# Changing a nanobody against a Micrococcaceae glutaredoxin family protein

The target is a glutaredoxin family protein from Micrococcaceae: MTASVLEAPANTSAGSDFTLEIYSKPACVQCGAAHRKARKNGIVFVDARLHEDNELNQEAVRELGISLGVASAPLCIIRAADGTITDSWGGFNPGKMDEWADRLPMTPEAAAKKAAEIAAASTELLAA

The starting nanobody, numbered sequentially along its chain: EVQLVESGGGLVQAGGSLRLSCVASGITLNPYFVAWYRQPPGNERDWVATIFGDVTYYADSVKGRFTVSRDNAKNTLYLQMNSLEPEDTATYYCWDSLKNIWGQGTLVTVSS

A model of the two together, with the target as the first chain:
């Protein structure tokens, strides 16, 4: 009944569904900045707070960061739906977040706001 | 020690349902990226479904029939499988992204 370590399978080649993971630690200004930008842009992300986890989870995230060559918090990871890591970076990187923004899920609130803005713009254009 | 243990597999008739469980110890699954895979007899392991936080994804072949969920209090990942077809016959594994580990698997056999 023991688990074994196996390499994650290759991605599905579908490549259409991506996620943003943000691994943060306490007293981290750049972590806060990354969260604020993601929320402002209506980006769905998972906030993985290292200090709230057991030591084995904390160690696993450190090892993951090392394997990806990321030395600074937050550790940010873009994954395909099948678990394949497609991109990663450390710290607050608004350029990376902008690069991925259109390929990440939008929060329902952000999606509704965008739809309302599009509708309003279309009405204004027609009235002009 | 980190372990994932799958259970709930068995023999079921086509059209039937099963619920698989994956109990984790040593690590906390919420909110991390965890997934179900399956390996049909004589074939490679295929991705089935993913959950992280409240977000779920499904392979096209199982959309609408399978549901992945997580019980945080029990540190357990579930896969509800409905409208099972013979093509769903496989050993089902859960996978944890943090430690890159697999369970031992649970066999699902769907008879016609």
């Amino acid at each position: 009944m023991t688990a074994s370590v196996l390499e994650a399978p290759a991605n599905t080649s579908a490549g259409s569904d991506f996620t943003l993971e943000i691994y943060s630690k306490p007293a981290c200004v750049q972590c806060g900045a990354a969260h604020r930008k993601a929320r402002k842009n209506g980006i769905v992300f998972v906030d993985a707070r290292l200090h709230e986890d057991n030591e084995l989870n904390q160690e696993a995230v450190r090892e993951l960061g090392i394997s990806l060559g990321v030395a600074s918090a937050p550790l940010c990871i873009i994954r395909a739906a099948d678990g394949t890591i497609t991109d990663s970076w450390g710290g607050f990187n608004p350029g990376k977040m902008d690069e991925w923004a259109d390929r990440l899920p939008m929060t329902p609130e952000a999606a509704a706001k965008k739809a309302a803005e599009i509708a309003a713009a279309s009405t204004e254009l027609l009235a002009a | 020690e980190v372990q994932l243990v799958e259970s709930g597999g068995g023999l079921v008739q086509a059209g039937g349902s099963l619920r698989l469980s994956c109990v984790a110890s040593g690590i906390t699954l919420n909110p991390y990226f965890v997934a179900w895979y399956r390996q049909p007899p004589g074939n490679e392991r295929d991705w089935v479904a993913t959950i992280f936080g409240d977000v779920t994804y499904y392979a096209d072949s199982v959309k609408g029939r399978f549901t992945v969920s997580r019980d945080n209090a029990k540190n357990t990942l579930y896969l509800q499988m409905n409208s099972l077809e013979p093509e769903d016959t496989a050993t089902y594994y859960c996978w944890d992204s943090l430690k890159n580990i697999w369970g031992q698997g649970t066999l699902v056999t769907v008879s016609s």

All structures and binding outcomes here are computed, and none has been measured.

Step 1. The short version for F33W/F52Y/V55N: much worse predicted binding than the start. The binder's F33 lies against target R79 and the A81–G83 loop, F52 rests on target T19 and V46, and V55 only grazes target V44. Extra bulk or polarity may disturb this packing, but the variant has no reliable pose to inspect.

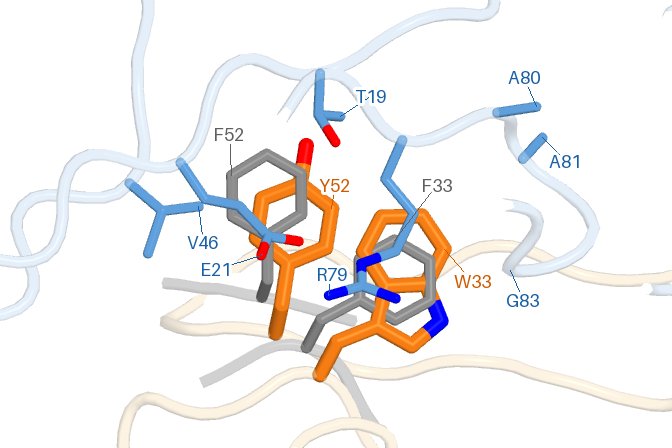
F33W and F52Y near target T19, V46, R79 and G83, with old side chains gray, new ones orange and target residues blue. Here and below, any dashes link polar atoms that lie close in one sampled model; the discussion ignores those that don't recur across predictions.

Step 2. When Y32F/F33R/K99N is applied, binding is expected to weaken sharply. The changes remove the hydroxyl from Y32, which hydrogen-bonds to target D53, and the charge from K99, which pairs with target E63. They also put a positive charge near target R79. No dependable pose emerges to separate these effects, and the start remains the running best.

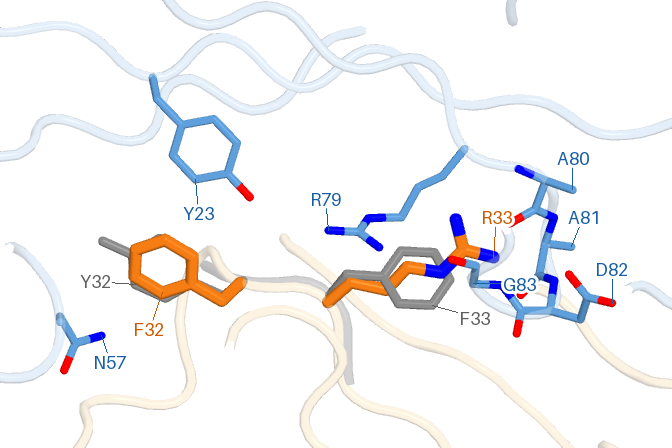
F33R and Y32F, overlaid on the earlier pose, with target Y23, N57 and R79.

Step 3. With G26H/L98Q/N100I, predicted affinity falls steeply. The binder's G26 and N100 contribute little contact, whereas L98 sits against N57, A60 and V61 on a target helix. A polar glutamine may suit that largely nonpolar patch poorly, though the variant cannot be placed with confidence.

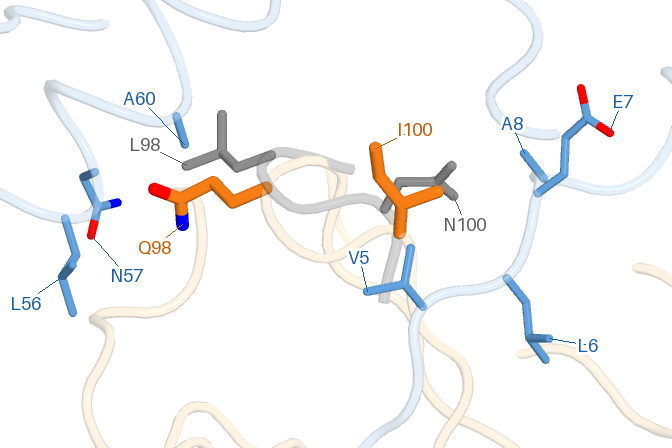
L98Q and N100I, overlaid on the earlier pose, near target L56, N57 and A60.

Step 4. The short version for I27V/L98V: much worse predicted binding. The binder's I27 and L98 both touch target N57, and L98 continues along the helix. Valine keeps them hydrophobic but shortens both, so reach may matter here. The pose is too uncertain to confirm that.

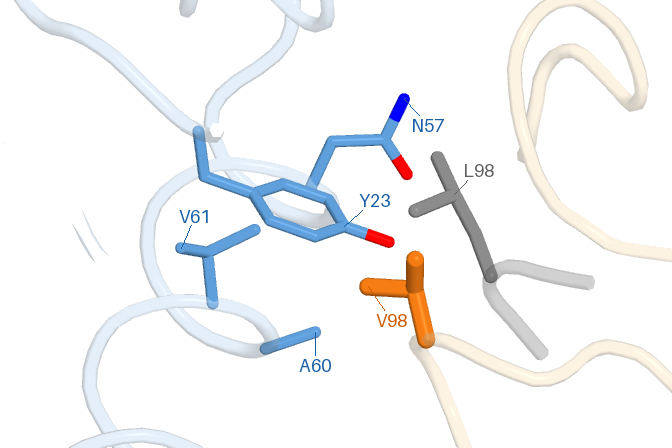
L98V beside target N57, A60 and V61.

Step 5. When T28S/F33L/Y57G is applied, binding is predicted to weaken greatly, again without a trustworthy pose. The binder's T28 bonds to target N57 through its backbone, which serine could also do. Losing two rings seems the likelier cost: F33 against target R79, and binder Y57 across target D17, T19 and A81.

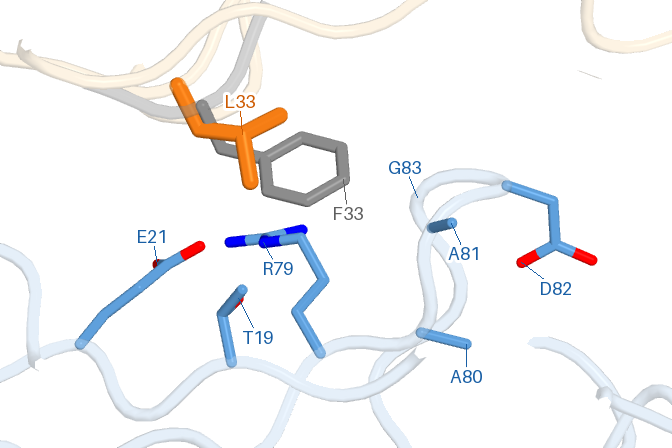
F33L with target R79 and the A80–G83 loop.

Step 6. With G53I/W95L, predicted affinity drops far below the start. The binder's G53 only brushes target V46, while W95 lies on target G83. Isoleucine may strain the CDR2 turn, and leucine offers less flat surface to a glycine backbone. With no credible pose, both ideas are conjecture.

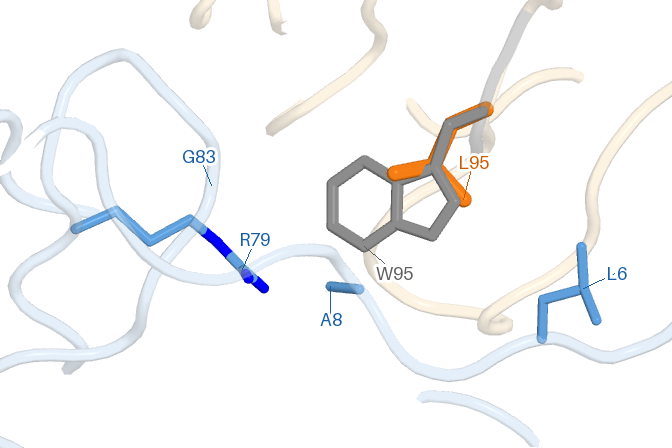
W95L, overlaid on the earlier pose, near target R79 and G83.

Step 7. The short version for S97P: better predicted binding, and it becomes the running best. Serine hardly reaches target R79, but the proline ring packs against it and may also stiffen CDR3. Elsewhere, binder V55 gains contact with target P105, and K99 trades packing on target A60 for a hydrogen bond to target N57. The binder's I27 and L98 slip off N57.

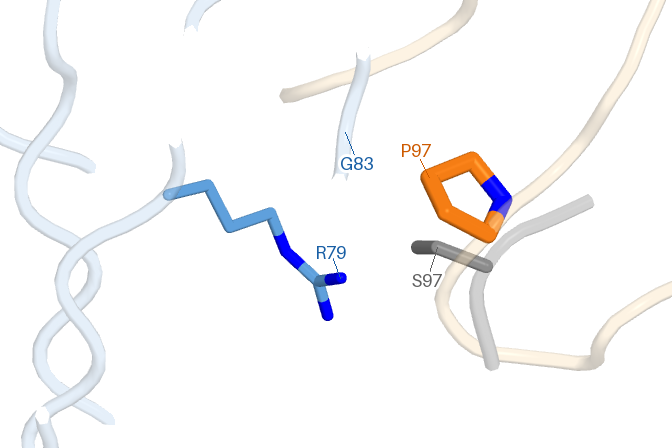
S97P beside target R79 and G83.

Step 8. When G26L/F33T/K99R is applied, binding is expected to strengthen, and all three changes are carried forward. L26 packs on target L56 and makes a backbone hydrogen bond to target N54, where glycine had no stable contact. T33 gives up the ring's contacts with target T19 and G83, but keeps R79 and hydrogen-bonds to E21. R99 retains the bond to target N57, adds one to the L56 backbone and lies against A60. The pose shifts, restoring contacts of binder I27 and T28 with N57, so no single change can take the credit.

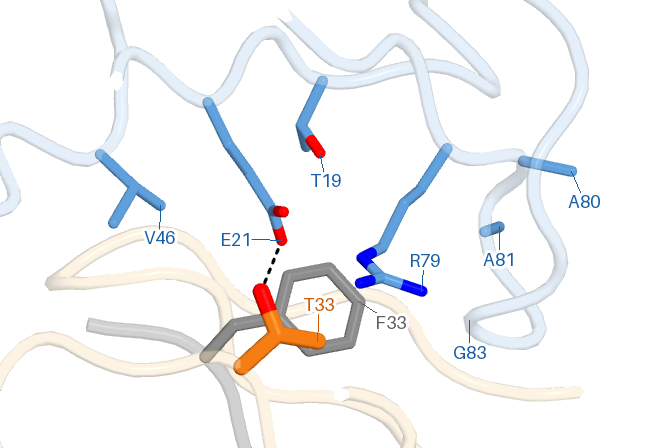
F33T among target T19, E21, R79 and G83.

Step 9. With L26I, predicted affinity is about the same, and the running best keeps leucine. Isoleucine preserves both the packing on target L56 and the backbone bond to target N54, although binder I27 loses touch with target N57. Either aliphatic shape seems to serve.

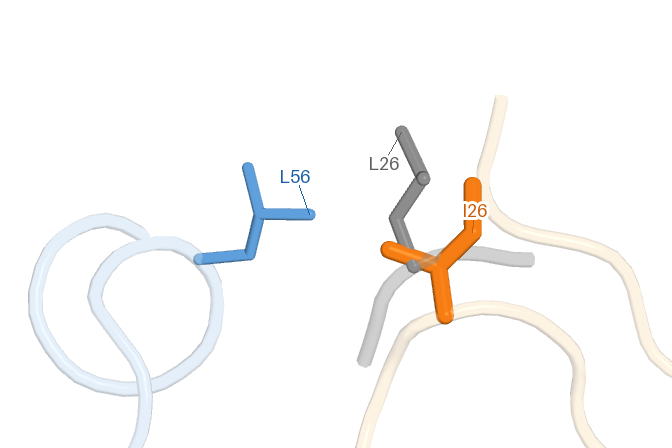
L26I beside target L56.

Step 10. The short version for T28N/P97Y: much worse predicted binding. Y97 still meets target R79, spreads onto D82 and G83, and adds hydrogen bonds along that stretch. But the pose moves, N28 lacks the backbone bond to target N57, and binder T33 and L98 lose target R79 and L64 respectively. The local gains may come at the expense of the wider fit.

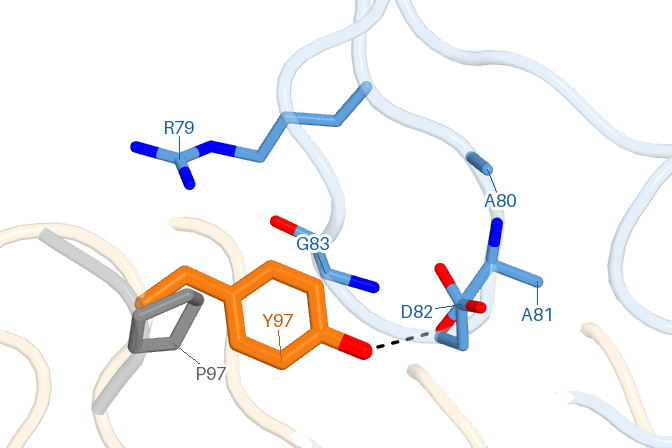
P97Y with target R79–G83, the old binder overlaid on the new pose.

Step 11. When T33N/F52I/R99Y is applied, binding is predicted to weaken severely. These changes disturb T33's bond to target E21, F52's packing on target T19, R79 and A81, and R99's bonds to the target helix. No convincing pose remains to show which matters most.

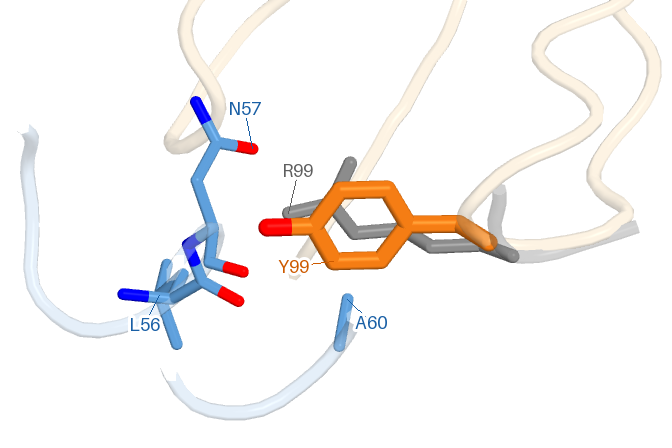
R99Y, overlaid on the earlier pose, with target L56, N57 and A60.

Step 12. With T50M, predicted affinity is far lower. The binder's T50 hydrogen-bonds to the backbone of target A81, whereas methionine only packs there. The pose shifts and binder Y57 comes off A81 too. This lone change suggests that the site needs a small hydrogen-bonding side chain.

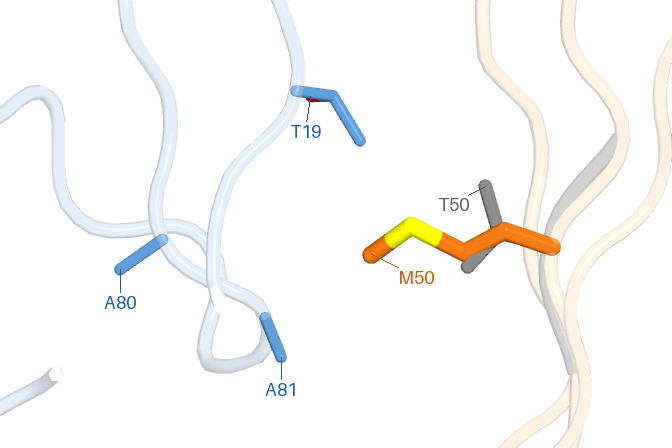
T50M near target T19, A80 and A81, the old binder overlaid on the new pose.

Step 13. The short version for F52Y/V55A: much worse predicted binding. Y52 keeps target T19 but exchanges R79 and A81 for V46. A55 no longer reaches target V44 or P105, and binder Y32 loses target A48. F52Y also appears in step 1, but never alone, so the lost packing at position 55 could equally be responsible.

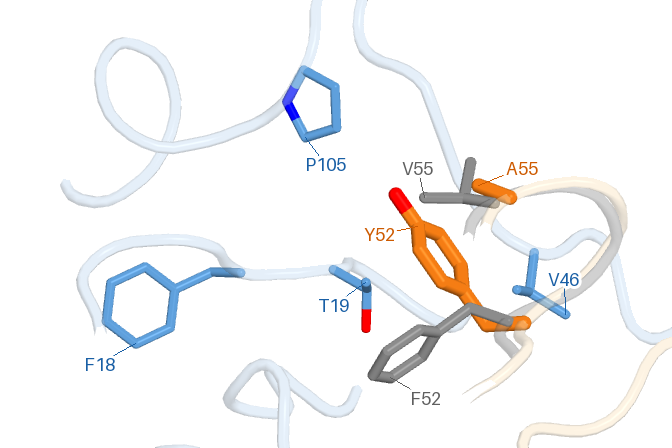
F52Y and V55A with target T19, V46 and P105, the old binder overlaid on the new pose.

Step 14. When V55L/Y57R is applied, binding is expected to strengthen, giving a new running best. L55 covers target V44 and P105 as valine did, perhaps more fully. The binder's R57 stays against target D17 and A81, but lacks tyrosine's packing on S16 and T19 and its bonds to the S16 and F18 backbone. A positive charge near D17 may help, though no salt bridge is modelled. The contacts alone do not explain the gain.

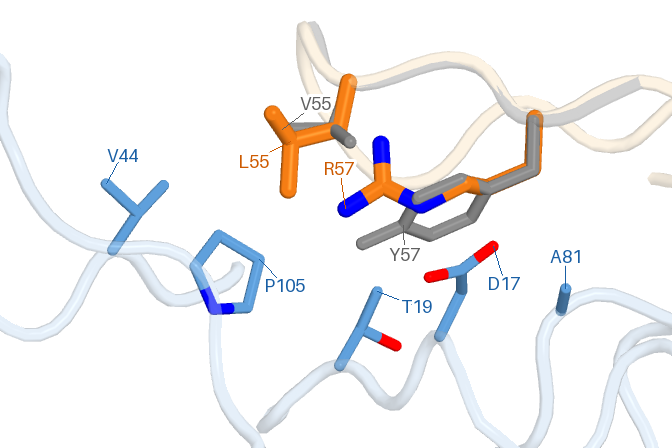
Y57R and V55L with target D17, V44, A81 and P105, the old binder overlaid on the new pose.

Step 15. With T33G/P97K, predicted affinity falls heavily and the pose becomes unreliable. Glycine cannot supply T33's side-chain bond to target E21, and lysine replaces proline's compact packing on target R79 with a like charge. Either could be costly.

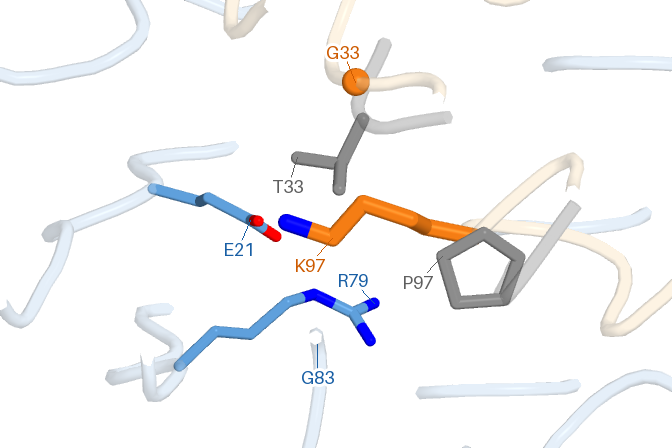
P97K and T33G near target E21, R79 and G83.

Step 16. The short version for I27L/Y32G/P97Y: much worse predicted binding. L27 only skims target N57, where isoleucine packed on both L56 and N57. G32 abandons tyrosine's contacts with target Y23, D53 and N57. Y97 adds target G83, and binder L29 moves onto target D53 and N57, but in the shifted pose binder P31 loses target V46 and T33 loses E21 and R79. Much of CDR1's grip is gone, which plausibly explains the drop.

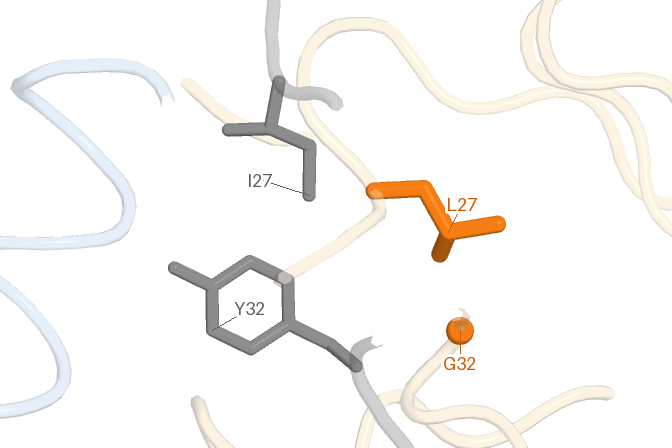
Y32G and I27L, with the old binder overlaid on the new pose and no target residue close enough to draw.

Step 17. When Y32F is applied, predicted binding stays about level, and the running best keeps tyrosine. F32 loses the hydrogen bond and packing with target D53, but holds Y23 and N57 and picks up target A48 and L50. The hydroxyl appears dispensable here, which points toward the other changes in step 2, although that was a different background.

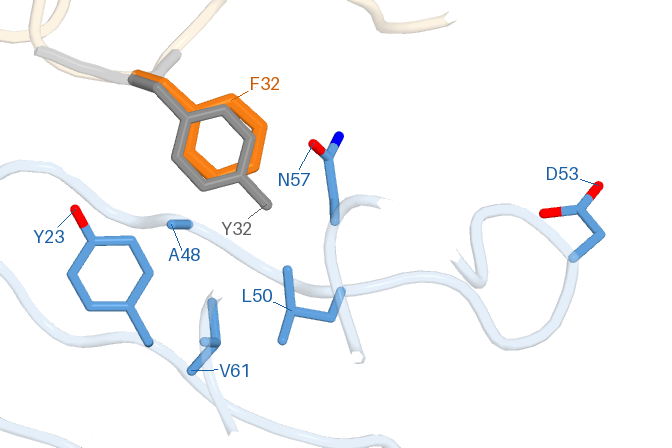
Y32F among target Y23, A48, L50, D53 and N57.

The best design overall comes from step 14 and carries G26L/F33T/V55L/Y57R/S97P/K99R. It has a confidently modelled interface and is predicted to bind far better than the start.

Its sequence is: EVQLVESGGGLVQAGGSLRLSCVASLITLNPYTVAWYRQPPGNERDWVATIFGDLTRYADSVKGRFTVSRDNAKNTLYLQMNSLEPEDTATYYCWDPLRNIWGQGTLVTVSS

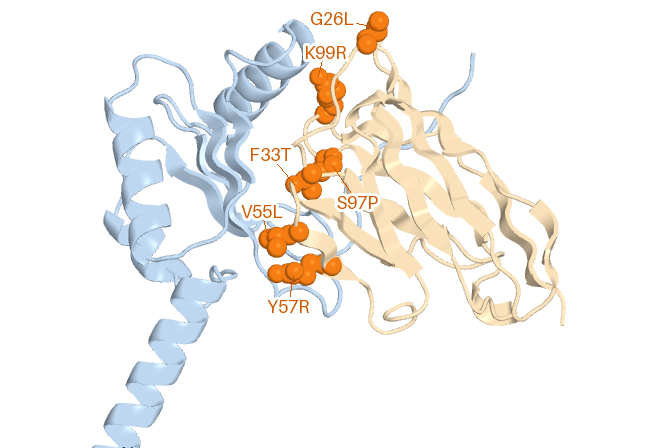
The final complex, with the target pale blue, the binder pale orange and the changed side chains as orange spheres.

The predictions favor a binder that holds both the target's L56–L64 helix and the region around R79 and A81. On the helix, they favor leucine or isoleucine at binder position 26, with I27 and the T28 backbone at target N57, L98 on the nonpolar face, and R99 supplying hydrogen bonds. Binder position 32 suits an aromatic ring against target Y23, with or without a hydroxyl.

Around target R79, the favored side chains are compact: proline at 97 and threonine at 33, the latter bonding to target E21. The binder's T50 bonds to the target A81 backbone, while F52, W95 and framework Y37 and W47 surround the same loop. At the edge, the best design sets L55 against target V44 and P105, and R57 beside target D17.

The clearest thing to avoid is methionine in place of binder T50. The predictions also disfavor tyrosine at 52 or 97, lysine at 97, shorter or polar replacements for L98, and trimming positions 32, 33, 55 or 57 to glycine or alanine. Those warnings are less certain, because each comes from changes made in combination.